Client: This site on a Marinomonas glutaredoxin family protein mixes greasy side chains, acids and exposed loops. How can a minibinder cover the nonpolar parts while satisfying the polar ones?

Target sequence: MNKVVILYGTLGCHLCDIAKQEVVNVTKNRVIIESVDIADDLYLFEKYGTKIPVLEIYGTFLFWPFTSDQVDQALDNAAQVVNKPNRRYLR

Starting binder: SSEDEREVIRFLLRVLMEARERGIKSAEDIYRLAKENFEEFKEKTGSDSEELEELFEELMERVLYFIESEEEEQ

The two are predicted to dock like this:
């Protein structure tokens, strides 16, 4: 099962485009990148409106600016933190 | 309408990104920037001005609250 990471941003956000390229470069095809437009959800707008782009990796949040090393570390930590007693998604 | 809310949110996001790019950080200055650009936004949107203004003030208040909280920590 492929890992899913979530990139919070909005249309016309130049920094969001740069952040997406950085995430793609680091992760290659190891993850599915889900782009979420926070303009579509008032709760997300209130929470992330001053902070986009924001990258969520299995409950860990990275706020721009973030680096490829930080993304790699968050992915490694997610593999360690995810509980796997009898859960197949980790296998 | 939900389309009006989405359009005001997009407008505010553009203002927040411009403020960030220009180094404008205080809640008061961000509000002023948003207000200065809001009249043109209302004109281009073609929706009920009164409804747009209510959405603007409500959403802006929510955003400014978080901005002020962050500035105190920094």
């Amino acid at each position: 099962m492929n890992k899913v990471v979530i990139l919070y941003g909005t249309l016309g956000c130049h920094l969001c485009d740069i952040a997406k390229q950085e995430v793609v470069n680091v992760t290659k095809n190891r993850v599915i990148i889900e782009s979420v437009d926070i303009a579509d959800d008032l709760y997300l707008f209130e929470k992330y409106g001053t902070k986009i782009p924001v990258l969520e990796i299995y409950g860990t949040f990275l706020f721009w600016p973030f680096t490829s090393d930080q993304v790699d570390q968050a992915l490694d930590n997610a593999a360690q933190v995810v509980n796997k007693p009898n859960r197949r998604y980790l296998r | 309408s939900s389309e009006d809310e989405r359009e005001v949110i997009r407008f505010l996001l553009r203002v927040l990104m411009e403020a960030r790019e220009r180094g404008i950080k205080s809640a008061e200055d961000i509000y002023r920037l948003a207000k200065e650009n809001f009249e043109e936004f209302k004109e281009k949107t073609g929706s009920d001005s009164e409804e747009l203004e209510e959405l603007f003030e409500e959403l802006m208040e929510r955003v400014l609250y978080f901005i002020e909280s962050e500035e105190e920590e920094q």

Consultant: All structures and binding effects here are model predictions, not experimental findings. Initially, binder helix 1 lays I9 and L13 against target A39 and F45, while R6 and R10 pair with target D40 and D37. Helix 3 covers target F45, E46 and T50. This is our reference until a design outranks it.

Client: What does E70->L do?

Consultant: It is predicted to be neutral. This helix 3 position gives up its salt bridge to target K51, and leucine finds no steady partner, so the bridge appears dispensable.

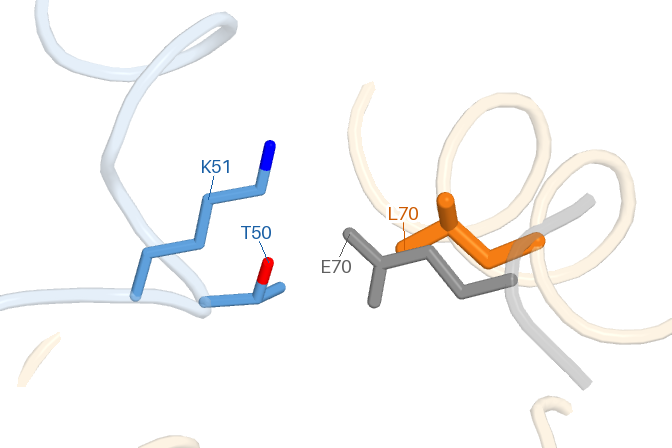
E70->L near target T50 and K51, with the old side chain gray, the new one orange and target residues blue. Each close-up shows one of several predicted models, with close polar atoms joined by dashes; the text goes by what most predictions agree on, which may be fewer bonds.

Client: And E5->F + R6->Y + R20->M?

Consultant: The modelled interaction gets weaker. Binder F5 settles against target L42, but Y6 cannot keep the salt bridge to target D40, and M20 trades a hydrogen bond with the target's I52 backbone for contact with its L15. The polar losses may outweigh the added packing.

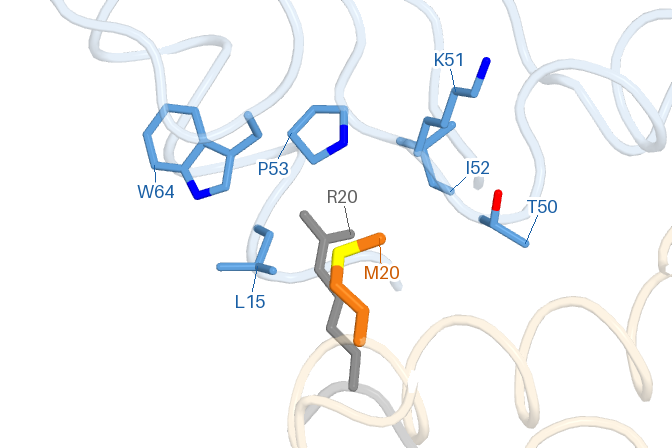
R20->M near target L15, I52 and W64.

Client: What about R6->K + I9->M + L12->Q?

Consultant: That ranks lower. Binder K6 still pairs with target D40 but leaves A39, while M9 and Q12 keep their predecessors' partners. Polar glutamine may suit the target's F45 ring poorly, though no change is isolated.

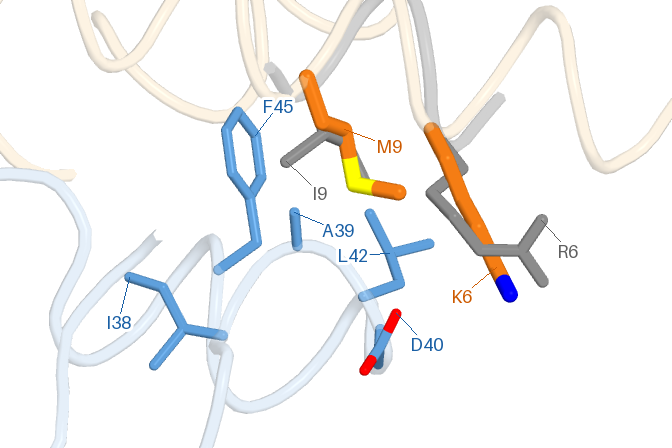
I9->M and R6->K near target A39, D40, L42 and F45.

Client: How does M17->S + L59->H + E70->D fare?

Consultant: It ranks higher and becomes the reference. Binder S17 still touches target C13, H59 grazes target L42 and F45 as leucine did, and D70 lacks the bridge to target K51. Binder R10 now lies against target T10, and R14 hydrogen-bonds to the target's L11 backbone. Perhaps the smaller serine lets helix 1 approach this loop.

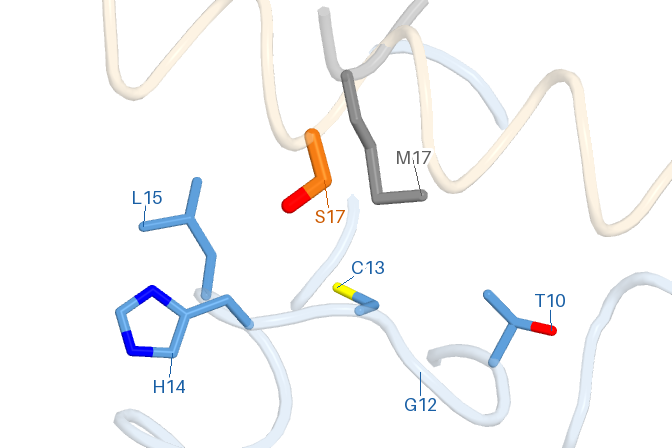
M17->S near target G12, C13 and H14.

Client: What happens with L16->W + R20->L + R62->E?

Consultant: The ranking is about level, so the reference stays. Binder L20 loses arginine's hydrogen bonds to the target backbone at K51, I52 and W64, and E62 puts like charge beside target E46. Binder W16 adds a hydrogen bond to the target's T50 backbone, which may compensate.

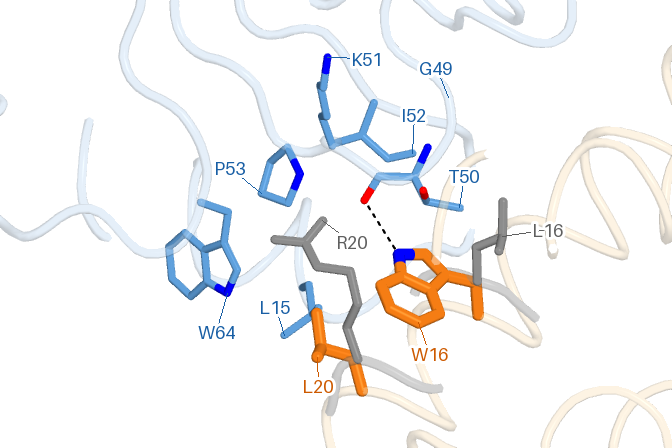
R20->L and L16->W near target L15, T50, I52 and W64.

Client: And R14->Y + L16->I + E21->R + D70->N?

Consultant: This design is far less likely to bind, by the model. Binder Y14 loses the hydrogen bond to the target's L11 backbone, and R21 loses glutamate's bond to target H14. Binder I16 and N70 sit by target T50 as before, so the lost bonds are the likelier cause.

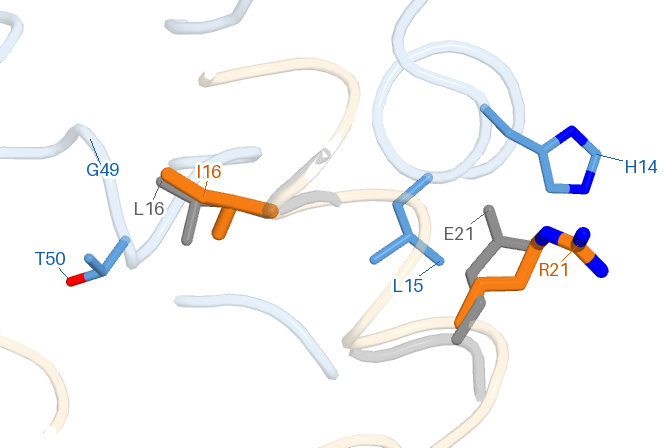
E21->R and L16->I near target H14, L15 and T50.

Client: What comes of R6->K + I9->Y + R20->I?

Consultant: The modelled interaction gets much weaker. Binder K6 only brushes target D40, and I20 cannot hydrogen-bond to the target backbone. Binder Y9 extends to target L42, but its bulk may fit poorly beside A39 and F45.

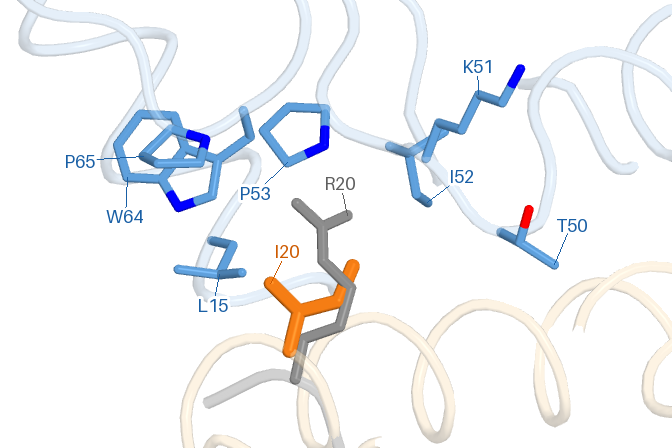
R20->I near target L15, K51, I52 and W64.

Client: How about I9->L + L13->V + R20->I + E21->N?

Consultant: It ranks far lower. Although binder L9 adds target L42, the shorter V13 no longer reaches target A39, G49 or I52, probably leaving a hollow. Binder I20 and N21 also shed the hydrogen bonds to the target's backbone and H14, so the cost may be shared.

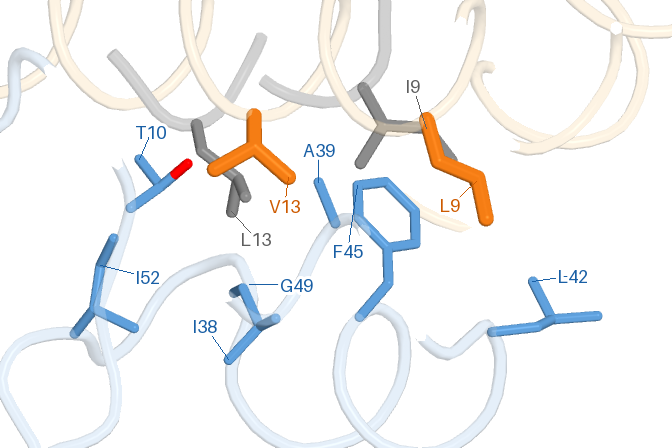
L13->V and I9->L near target A39, F45, G49 and I52.

Client: And R6->K + L16->H + E21->V + F66->Y?

Consultant: The combination is predicted to be neutral and is not kept. Binder K6 loses the bridge to target D40, and V21 rests on target H14 and L15 without a hydrogen bond. Possibly offsetting this, binder S17 bonds to the target's H14 backbone, and Y66 joins H16 against target T50.

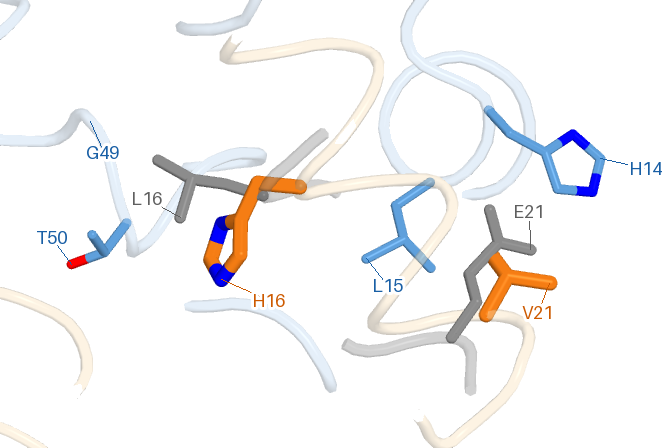
E21->V and L16->H near target H14, L15 and T50.

Client: What does I9->T do alone?

Consultant: The prediction is deleterious. Threonine still touches target A39 and F45, but it is smaller and brings a hydroxyl to a nonpolar patch, which probably explains the cost.

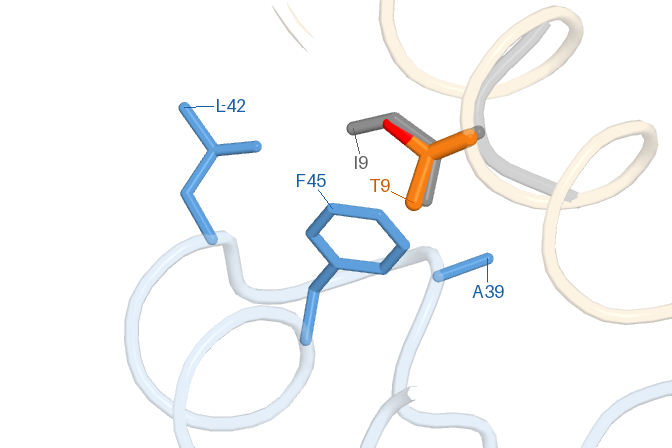
I9->T near target A39, L42 and F45.

Client: And F66->W?

Consultant: The modelled interaction gets stronger, making this the reference. Phenylalanine rested on target E46, whereas the broader indole also spans F45 and T50. That coverage apparently outweighs the loss of binder R62's salt bridge to target E46.

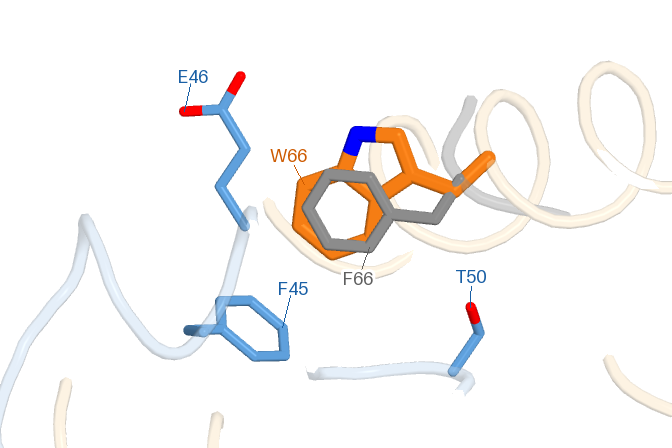
F66->W near target F45, E46 and T50.

Client: What about R10->Q + L13->Q + E21->K?

Consultant: By the model, it is far less likely to bind, and its placement is too uncertain to describe. The changes remove the charge that paired with target D37 and D40, make the central leucine polar, and reverse the charge beside target H14. Any of these could contribute.

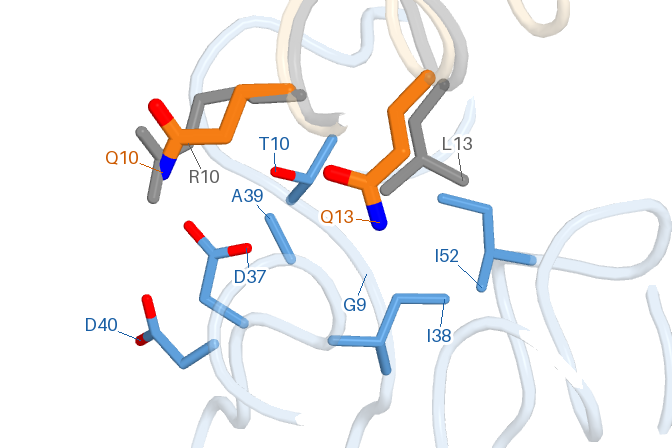
L13->Q and R10->Q, overlaid on the reference pose, near target T10, D37, I38 and D40.

Client: How does E51->V fare?

Consultant: Its rank is essentially unchanged. Neither side chain at this helix 3 position touches the target steadily, and the reference stands.

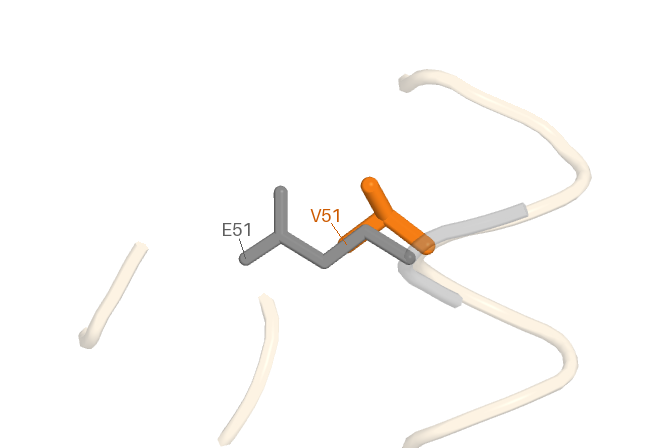
E51->V, with no target residue close enough to draw.

Client: And R14->H + S17->T + E18->D + S69->A?

Consultant: It is predicted to be beneficial and takes over as the reference. Binder H14 preserves the hydrogen bond to the target's L11 backbone, while T17 touches target I52 as well as C13. Binder D18 and A69 make no lasting contact, and R10 loses its bridge to target D40. Threonine's extra methyl may fill a gap, but it cannot be credited alone.

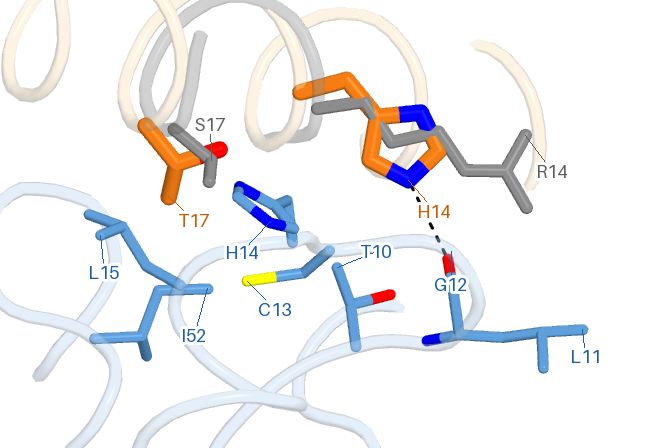
R14->H and S17->T near target L11, G12, C13 and I52.

Client: What happens with R6->L + H14->F + E21->R + D70->N?

Consultant: It ranks much lower, and no reliable binding arrangement emerges. The replaced binder residues had paired with target D40 and hydrogen-bonded to target L11 and H14, while D70 made only glancing contact. Losing those polar links together is a plausible cause.

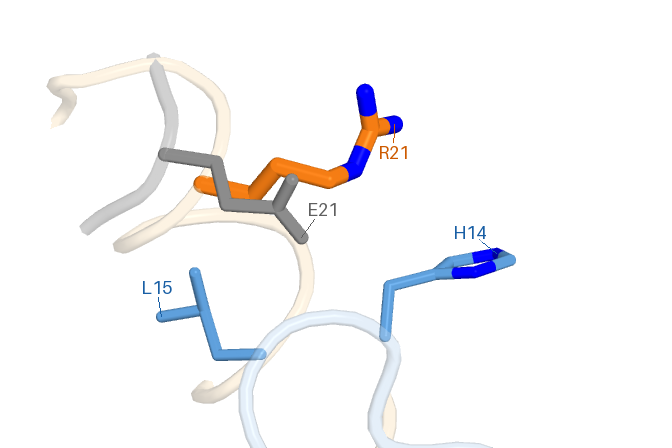
E21->R near target H14 and L15.

Client: And L16->M?

Consultant: The modelled interaction is about as strong as before. Methionine keeps leucine's contact with target T50 and adds G49, without displacing the reference.

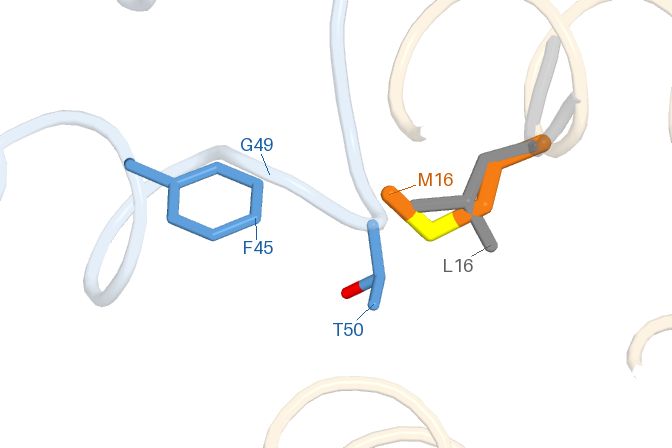
L16->M near target F45, G49 and T50.

Client: Which design is best overall?

Consultant: The current reference, which ranks far higher than the start and has a confidently predicted interface. It carries R14->H + M17->T + E18->D + L59->H + F66->W + S69->A + E70->D.

Final binder: SSEDEREVIRFLLHVLTDARERGIKSAEDIYRLAKENFEEFKEKTGSDSEELEELFEEHMERVLYWIEADEEEQ

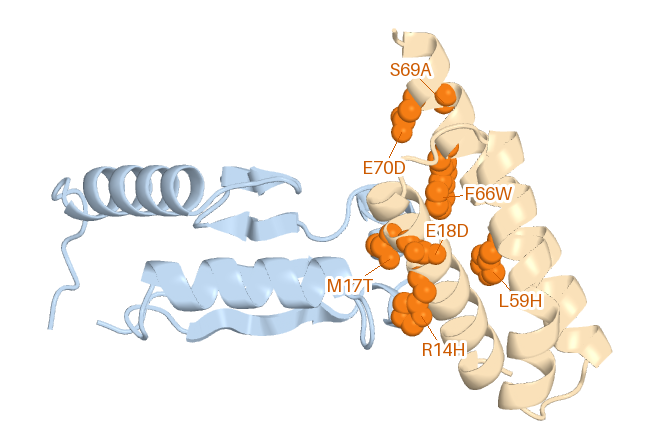
The final complex, with the target pale blue, the binder pale orange and side chains that differ from the start as orange spheres.

Client: So what does this target want from a binder?

Consultant: The predictions favor a nonpolar center: binder I9 and L13 over target A39 and F45, with the leucine reaching I52, and a broad tryptophan at 66 across target F45, E46 and T50. Beside target C13 they lean toward a small residue such as threonine at 17, though that evidence comes from combined changes.

Around this center they favor polar partners: binder R6 and R10 for target D40 and D37, histidine or arginine at 14 for the target's L11 backbone, R20 for the backbone around target I52, and E21 for target H14. Some of these links can go without a net predicted cost when other contacts form. Binder positions 16, 51 and 70 appear tolerant.

The predictions argue against smaller or polar residues at binder positions 9 and 13, and against stripping away several polar links without replacement. They also caution against positive charge at 21, since every design carrying it, always alongside other changes, ranks far lower.